# Antibody variants against a bacterial nucleotidyl transferase domain

The surface covered by this antibody Fv combined exposed aromatic side chains, small hydrophobic patches and a cluster of acidic residues. It belonged to a bacterial polymerase nucleotidyl transferase domain-containing protein. Every structure and outcome here was computed, and none was measured.

Target sequence: MDKKAVVTIVEQFTRELQARGIQPQQVILYGSQAAGTATEASDIDVVVVSESFAGKSYWERIEILTDAIYAVYAPIEAVAMTPKEWQAGDSMIVDFAGKGEVLYAA

Starting antibody: VH: QVQLVQSGAEVKKPGSSVKVSCKASGYTFTRYFIEWVRQAPGQGLEWMGIIDPFDGAADYNQRFKGRVTITADESTSTAYMELSSLRSEDTAVYYCARRNPSRPEGLDLWGQGTLVTVSS VL: DIVMTQTPLSLSVTPGQPASISCRSSQSLVGSGGAVLLHWYLQKPGQSPQLLIYEASNRASGVPDRFSGSGSGTDFTLKISRVEAEDVGVYYCMQDRVGSTTFGQGTKLEIK

The predicted pose of the binder on its target:
Amino acid sequence: MDKKAVVTIVEQFTRELQARGIQPQQVILYGSQAAGTATEASDIDVVVVSESFAGKSYWERIEILTDAIYAVYAPIEAVAMTPKEWQAGDSMIVDFAGKGEVLYAA
Amino acid sequence: QVQLVQSGAEVKKPGSSVKVSCKASGYTFTRYFIEWVRQAPGQGLEWMGIIDPFDGAADYNQRFKGRVTITADESTSTAYMELSSLRSEDTAVYYCARRNPSRPEGLDLWGQGTLVTVSS
Amino acid sequence: DIVMTQTPLSLSVTPGQPASISCRSSQSLVGSGGAVLLHWYLQKPGQSPQLLIYEASNRASGVPDRFSGSGSGTDFTLKISRVEAEDVGVYYCMQDRVGSTTFGQGTKLEIK
Repeated sequence: MDKKAVVTIVEQFTRELQARGIQPQQVILYGSQAAGTATEASDIDVVVVSESFAGKSYWERIEILTDAIYAVYAPIEAVAMTPKEWQAGDSMIVDFAGKGEVLYAA
Repeated sequence: QVQLVQSGAEVKKPGSSVKVSCKASGYTFTRYFIEWVRQAPGQGLEWMGIIDPFDGAADYNQRFKGRVTITADESTSTAYMELSSLRSEDTAVYYCARRNPSRPEGLDLWGQGTLVTVSS
Repeated sequence: DIVMTQTPLSLSVTPGQPASISCRSSQSLVGSGGAVLLHWYLQKPGQSPQLLIYEASNRASGVPDRFSGSGSGTDFTLKISRVEAEDVGVYYCMQDRVGSTTFGQGTKLEIK
């Protein structure tokens, strides 16, 4: 999948999130798509940073993410974080996505 | 081969616990959720819970919350379901199955099932 | 809770004849993005369930074209155009919101 297609898909995903009441501060592409090592089988790995996730459990966040992913119908693997969680940096995902490409910023 | 292989049948006494394993092979374990479904003899399918093996987050059918613990071990590509305080009505075949969170294709791969018999 | 209701619960079919199984949900299974979160499974005697139809109408890999699915909203149908001996088993519909999966009661298909 070329980079232009990836950017278009992530823009669609961002709009689907917004339609579901998630106002992202950032959407960050990471993994093989961001590193330029993606194959045809590669997922699109993103982190969604939004205060809208505050107070939501892990599985509540996953439900919102999967509804948006299914609406785009693309191989997106998404992780939800609040800005506080992103700044805290306690997850390996923060390390990977900190080297990623910001595709959306509010 | 893309497969989920479960541990063998168990016979348990009421009040004890059982832990069923589900070993994944042929695919990237952390990219798929694992769900657990049980089936009492002659009965239908009942969803028990789900885990994201990447970070170990689990959620449960309210009916089982408090008695079920679902875990995953990334290093061995194995998910586990533990059911405590067993009763005779827990006699069932227990299945693990995977879900691709990126596609609305349901549970596309199932383990072979594990019969747990709770004798009263 | 989304309640899934299958009819009939049992079906006896002469080989070569068609079969039809209904599934009704208590709520719409069309997500806000248009995805249809209804799937069909077959559990053959002594086996694990296997995916037959996903998103109401798409055949899973390796599923013969005599199987078809249709429906929208709350009413869904699985059809077998010509029943074969290998089609014996229990058919389940499943609604498939992540973390809240529920199944219909099952429809047992037998050959007479």

Residues are numbered sequentially along each chain, with H: marking the heavy chain, L: the light chain and no prefix the target.

At the start, CDR-H2 gathered around the target's helical Tyr58 and Trp59, helped by H:Phe33 and L:Val98. CDR-H3 and CDR-L1 met Tyr70, while H:Arg31 faced the acidic Asp43, Asp45 and Glu77. Each round was built on, and compared with, the best variant so far, called the working design.

## Round 1: methionine in place of L:Gly99

This CDR-L3 swap left computed binding about the same and was not kept. Glycine had no steady target contact, whereas methionine lay against Trp59 and Glu63, and H:Ala57 also reached Trp59. Two losses may have offset those gains: L:Val98 left Trp59, and H:Arg31 lost its salt bridge to Glu77.

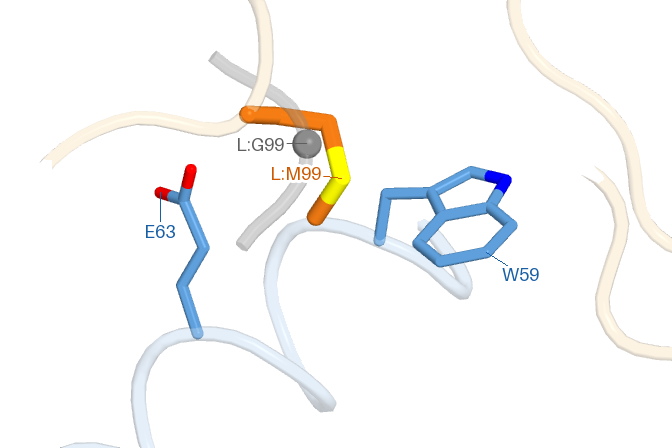
Methionine (orange) in place of L:Gly99 (gray), with the target's Trp59 and Glu63 in blue. These views use one predicted model apiece and draw its polar contacts as dashes; the text follows the consensus of the predictions, so the two can differ.

## Round 2: isoleucine in place of H:Asp52

With isoleucine at this CDR-H2 position, computed binding went down sharply. Aspartate had hydrogen-bonded to Tyr58 and touched both Tyr58 and Trp59. The variant could not be placed reliably on the target, but isoleucine's inability to form that bond was a plausible cause.

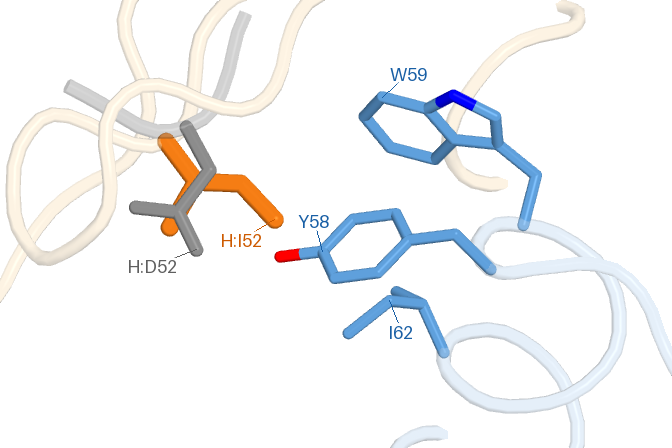
Isoleucine in place of H:Asp52, beside Tyr58, Trp59 and Ile62.

## Round 3: tryptophan in place of H:Ala57

Tryptophan here in CDR-H2 was predicted to weaken binding greatly. Alanine's methyl group had rested against Tyr58, where a double ring may have had too little room. No dependable model of the complex emerged to confirm this.

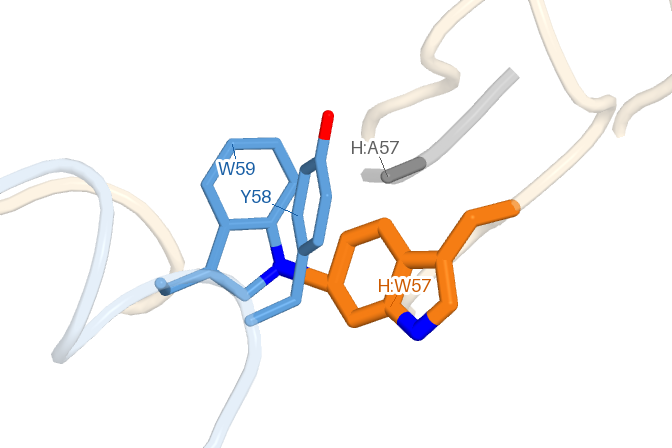
Tryptophan in place of H:Ala57, with Tyr58 and Trp59.

## Round 4: asparagine in place of H:Pro104

This CDR-H3 variant was predicted to bind far more weakly. Proline had nestled against Tyr70 and Tyr73, while asparagine's contacts remained uncertain. Proline both restrains a loop and offers aromatic rings a nonpolar face, and a flexible, polar residue probably did neither well.

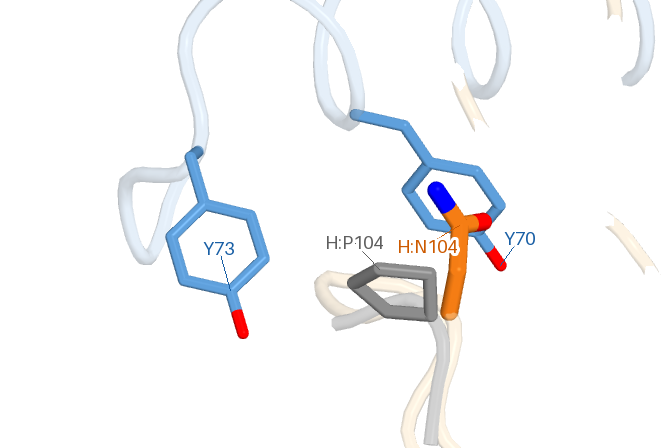
Asparagine in place of H:Pro104, near Tyr70 and Tyr73.

## Round 5: tryptophan in place of H:Ala57, glutamine in place of L:Ser32

Computed binding fell steeply with this pair, and the bound arrangement was unclear. Previously, alanine had touched Tyr58, and the CDR-L1 serine had hydrogen-bonded to Arg20. Since tryptophan alone had already caused a large drop, the round revealed little about glutamine.

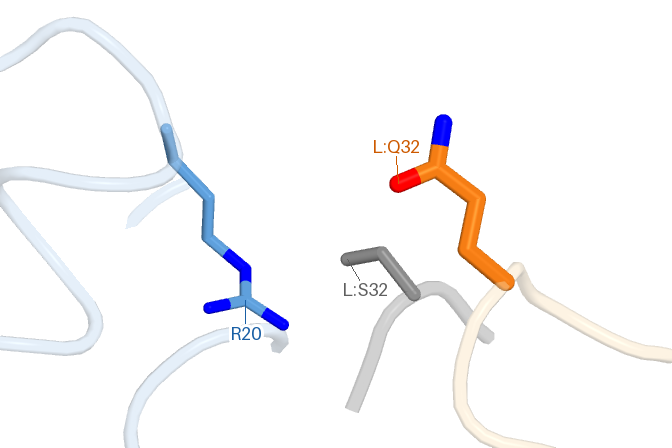
Glutamine in place of L:Ser32, with Arg20.

## Round 6: leucine in place of H:Phe33, isoleucine in place of L:Glu55

Together these swaps were predicted to weaken binding severely. The CDR-H1 phenylalanine had covered Trp59 and Ile62, and the CDR-L2 glutamate had hydrogen-bonded to Tyr73. An aromatic ring and a hydrogen-bond acceptor disappeared at once, and with no trustworthy structure, neither could be singled out.

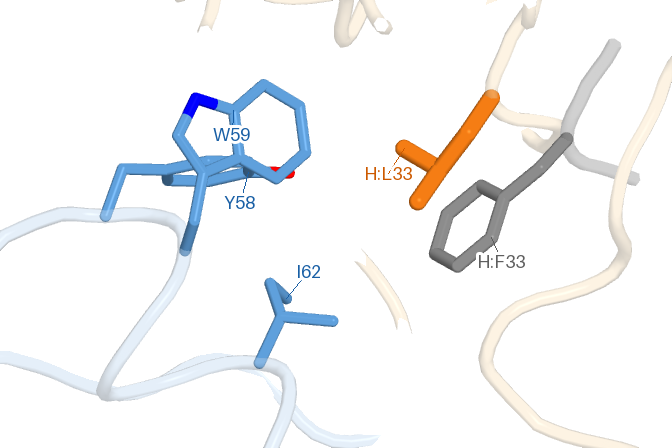
Leucine in place of H:Phe33, beside Tyr58, Trp59 and Ile62.

## Round 7: tyrosine in place of H:Phe54, asparagine in place of L:Val98

The double variant was predicted to bind much more weakly, and its position on the target was unresolved. Phenylalanine in CDR-H2 had leaned on Ile93, and valine in CDR-L3 on Trp59. Both swaps brought polar groups to hydrophobic contacts, so either could have been responsible.

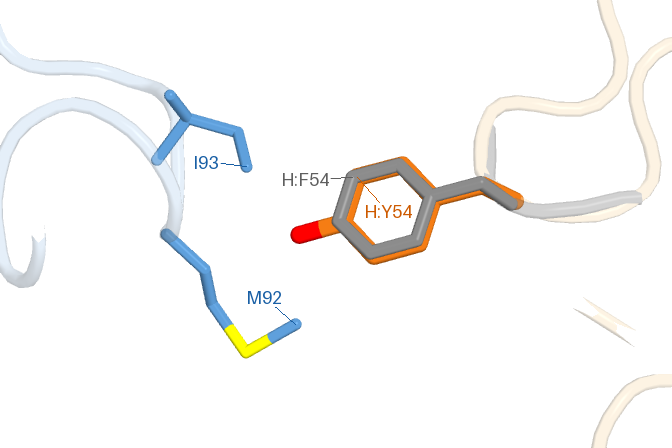
Tyrosine in place of H:Phe54, near Met92 and Ile93.

## Round 8: glycine in place of H:Asp52, glutamate in place of H:Arg103

Computed binding went far down, leaving no credible model of the complex. Glycine removed the side chain that had bonded to Tyr58. The CDR-H3 arginine had only grazed Tyr70 and Pro75, but reversing its charge against an acidic surface may also have been costly.

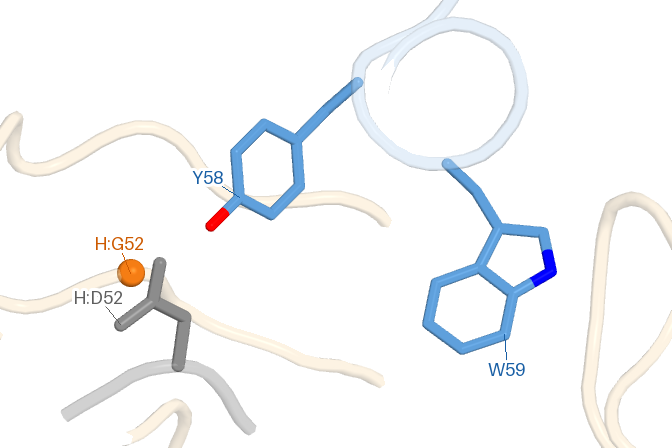
Glycine in place of H:Asp52, with Tyr58 and Trp59.

## Round 9: lysine in place of H:Arg31

Lysine in CDR-H1 made little difference to computed binding, so the starting antibody remained the working design. Arginine had formed salt bridges with Asp43, Asp45 and Glu77, and lysine kept all but the one to Asp45. Positive charge apparently mattered more here than the exact pairing.

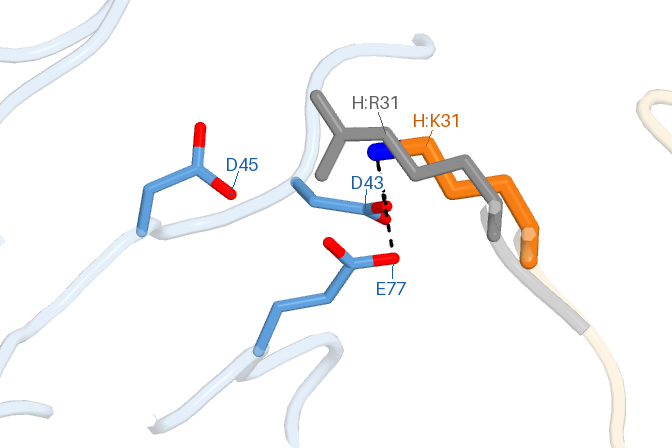
Lysine in place of H:Arg31, with Asp43, Asp45 and Glu77.

## Round 10: phenylalanine in place of H:Asp55

With this CDR-H2 swap, computed binding went up sharply. Aspartate had touched only Tyr58, whereas phenylalanine kept that contact and extended to Val79 and Ile93. H:Arg103 also gained a backbone hydrogen bond to Tyr70.

Burying a carboxylate means stripping away its water, while burying a phenyl ring among nonpolar groups is usually favorable. That difference probably explained the gain on this hydrophobic patch. H:Phe55 entered the working design.

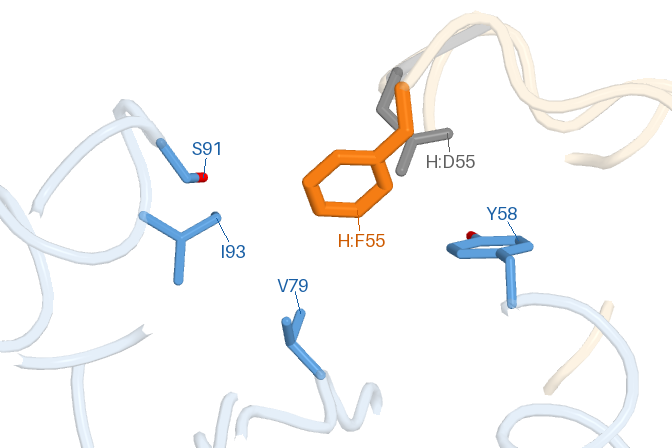
Phenylalanine in place of H:Asp55, with Tyr58, Val79, Ser91 and Ile93.

## Round 11: tyrosines in place of H:Phe33 and H:Asp52

The two tyrosines were predicted to weaken binding drastically, and their contacts could not be established. The original residues had both bordered Trp59, with phenylalanine also touching Ile62 and aspartate bonding to Tyr58. Enlarging both may have crowded this meeting point of CDR-H1 and CDR-H2.

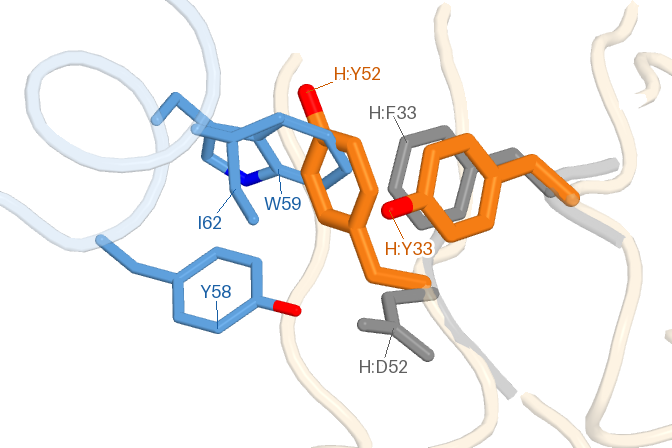
Tyrosines in place of H:Phe33 and H:Asp52, beside Tyr58, Trp59 and Ile62.

## Round 12: arginine in place of H:Pro104

Arginine in CDR-H3 brought computed binding down. It formed salt bridges with Glu63 and Asp67 and lay along Thr66 and Tyr70, but lacked proline's contact with Tyr73. Nearby, H:Pro101 gained a backbone hydrogen bond to Thr66 and L:Glu55 engaged Tyr70, while H:Arg103 lost its backbone bond to Tyr70 and L:Leu37 no longer packed against that ring. The new salt bridges apparently did not repay the loss of proline's shape and rigidity.

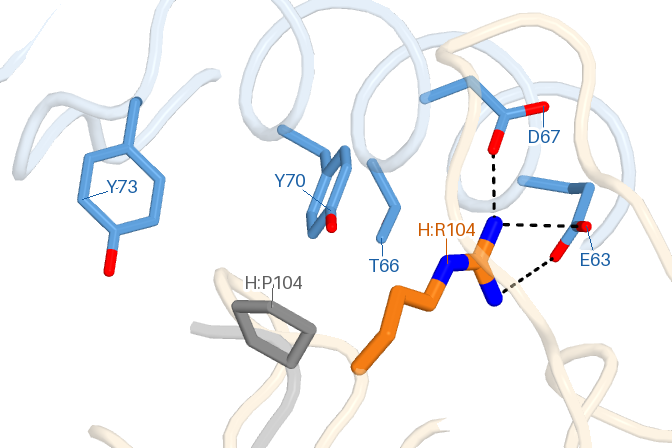
Arginine in place of H:Pro104, with Glu63, Thr66, Asp67, Tyr70 and Tyr73.

## Round 13: arginine in place of H:Asn100, methionine in place of L:Gly99

This variant was predicted to bind more tightly, and both swaps joined the working design. In CDR-H3, asparagine had merely brushed Tyr70, whereas arginine formed salt bridges with Asp43 and Glu77. In CDR-L3, methionine supplied a Trp59 contact that glycine had lacked.

H:Ser102 traded its hydrogen bond to the Ile76 backbone for one to Thr66, and settled against Thr66 and Ile69. Packing was lost between H:Arg31 and Glu77, and between H:Phe55 and Ile93. Methionine's neutral result in round 1 suggested a role for the added charge, but arginine was never tried alone and the background had changed, so the gain belonged to the pair.

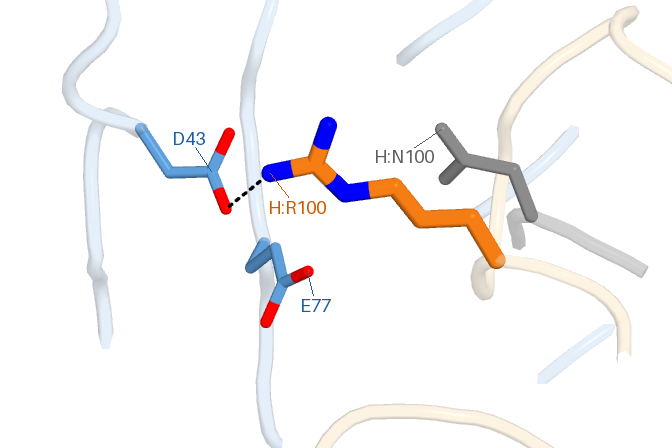
Arginine in place of H:Asn100, with Asp43 and Glu77.

## Round 14: methionine in place of H:Asp52

Computed binding dropped heavily with methionine in CDR-H2, and no convincing bound structure resulted. Although more flexible than isoleucine, methionine was also a poor substitute, reinforcing the inference that this spot beside Tyr58 and Trp59 needed a short hydrogen-bonding side chain.

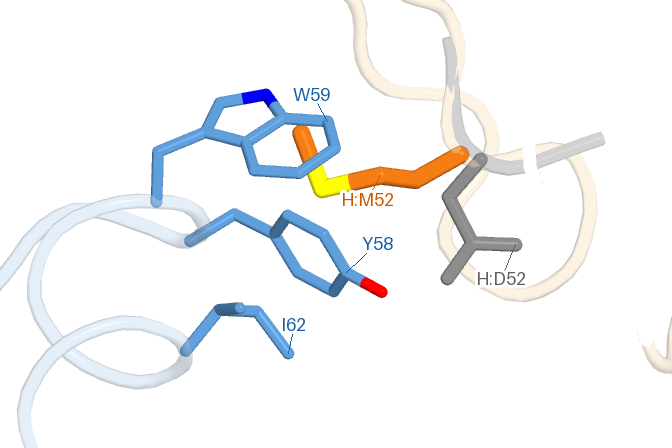
Methionine in place of H:Asp52, near Tyr58, Trp59 and Ile62.

## Round 15: valine in place of H:Asp59

This CDR-H2 swap was predicted to weaken binding greatly. Valine touched the target's Trp59 as aspartate had, and H:Phe54 gained a contact with Met92. Farther away, H:Arg31 lost its salt bridge to Asp43, and H:Ser102 let go of Thr66. The local contacts did not explain so large a drop.

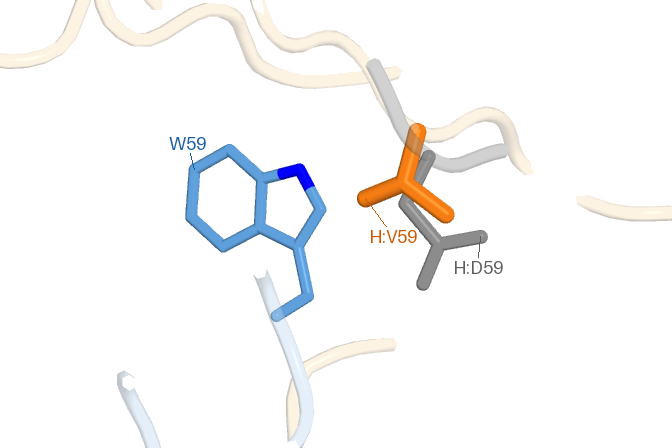
Valine in place of H:Asp59, beside the target's Trp59.

## Round 16: asparagine in place of H:Phe54, glycine in place of H:Asp59

With both CDR-H2 swaps, the antibody was predicted to bind far more weakly. Asparagine scarcely reached Ile93 and glycine scarcely reached Trp59, where their predecessors had packed. H:Ser102 also left Thr66 and Ile69. H:Phe55 regained Ile93, and backbone hydrogen bonds formed from H:Pro101 to Tyr70 and from L:Ser32 to Arg20, but these seemingly could not replace the lost packing.

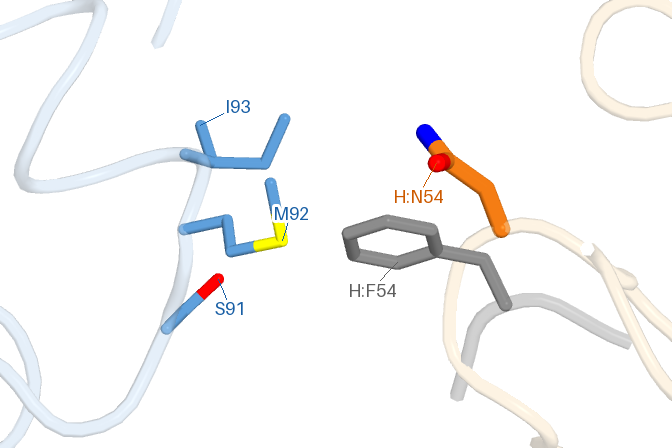
Asparagine in place of H:Phe54, with Ser91, Met92 and Ile93.

## Round 17: methionine in place of H:Pro104, leucine in place of L:Met99

Computed binding went down steeply with this pair. In CDR-H3, methionine kept proline's Tyr70 contact and added Tyr73 and Ala74. In CDR-L3, leucine stayed on Trp59 and made a backbone hydrogen bond to Glu63. H:Pro101 reached Glu77 and H:Arg103 paired with Glu63, but H:Ser102 lost Thr66 and Ile69. A rearranged CDR-H3 may have outweighed the added contacts, though neither swap was tested separately.

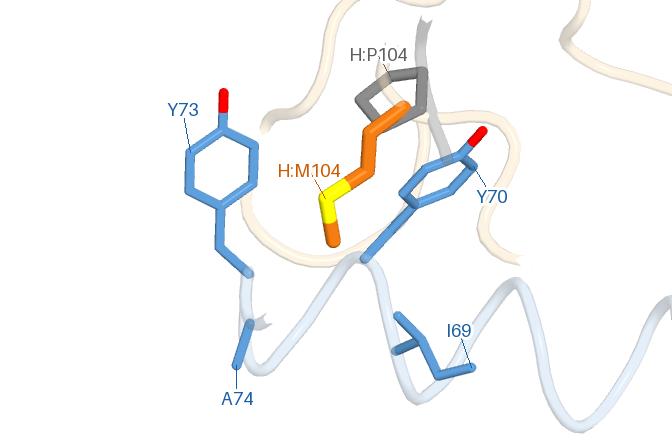
Methionine in place of H:Pro104, with Ile69, Tyr70, Tyr73 and Ala74.

## The final design

The best design overall came from round 13 and was predicted to bind far more tightly than the start. It carried phenylalanine in place of H:Asp55, arginine in place of H:Asn100 and methionine in place of L:Gly99.

Final antibody: VH: QVQLVQSGAEVKKPGSSVKVSCKASGYTFTRYFIEWVRQAPGQGLEWMGIIDPFFGAADYNQRFKGRVTITADESTSTAYMELSSLRSEDTAVYYCARRRPSRPEGLDLWGQGTLVTVSS VL: DIVMTQTPLSLSVTPGQPASISCRSSQSLVGSGGAVLLHWYLQKPGQSPQLLIYEASNRASGVPDRFSGSGSGTDFTLKISRVEAEDVGVYYCMQDRVMSTTFGQGTKLEIK

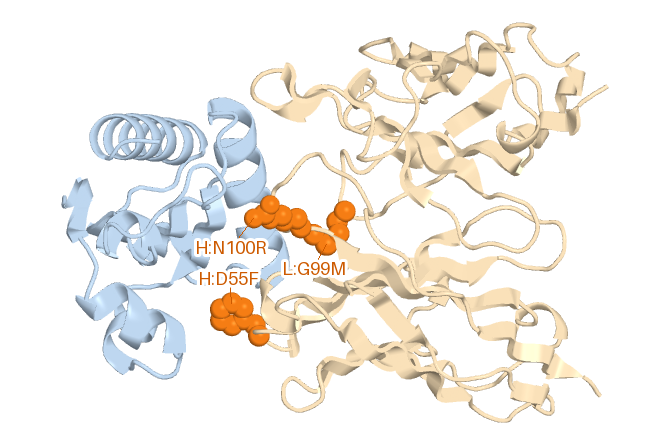
The whole final complex, with the target pale blue, the antibody pale orange and the side chains that differ from the start as orange spheres.

## What this target wanted from a binder

The predictions favored hydrophobic cover around Tyr58 and Trp59. The clearest gain came from an aromatic ring at H:55, spanning Tyr58 and Val79. H:Phe33, H:Ile50 and L:Met99 surrounded Trp59, and H:Phe54 covered Ile93. Within that region, however, the models preferred a short hydrogen-bond acceptor at H:52, a small residue at H:57 and aspartate at H:59.

Opposite Asp43, Asp45 and Glu77, they favored positive charge: arginine or lysine at H:31, joined in the best design by H:Arg100 and H:Arg103. Beside Tyr70 they favored proline at H:104 over every replacement tried.

The changes to avoid, by these predictions, were hydrophobic substitutes for H:Asp52 or H:Asp59, bulk at H:57, and giving up H:Pro104, even for new salt bridges.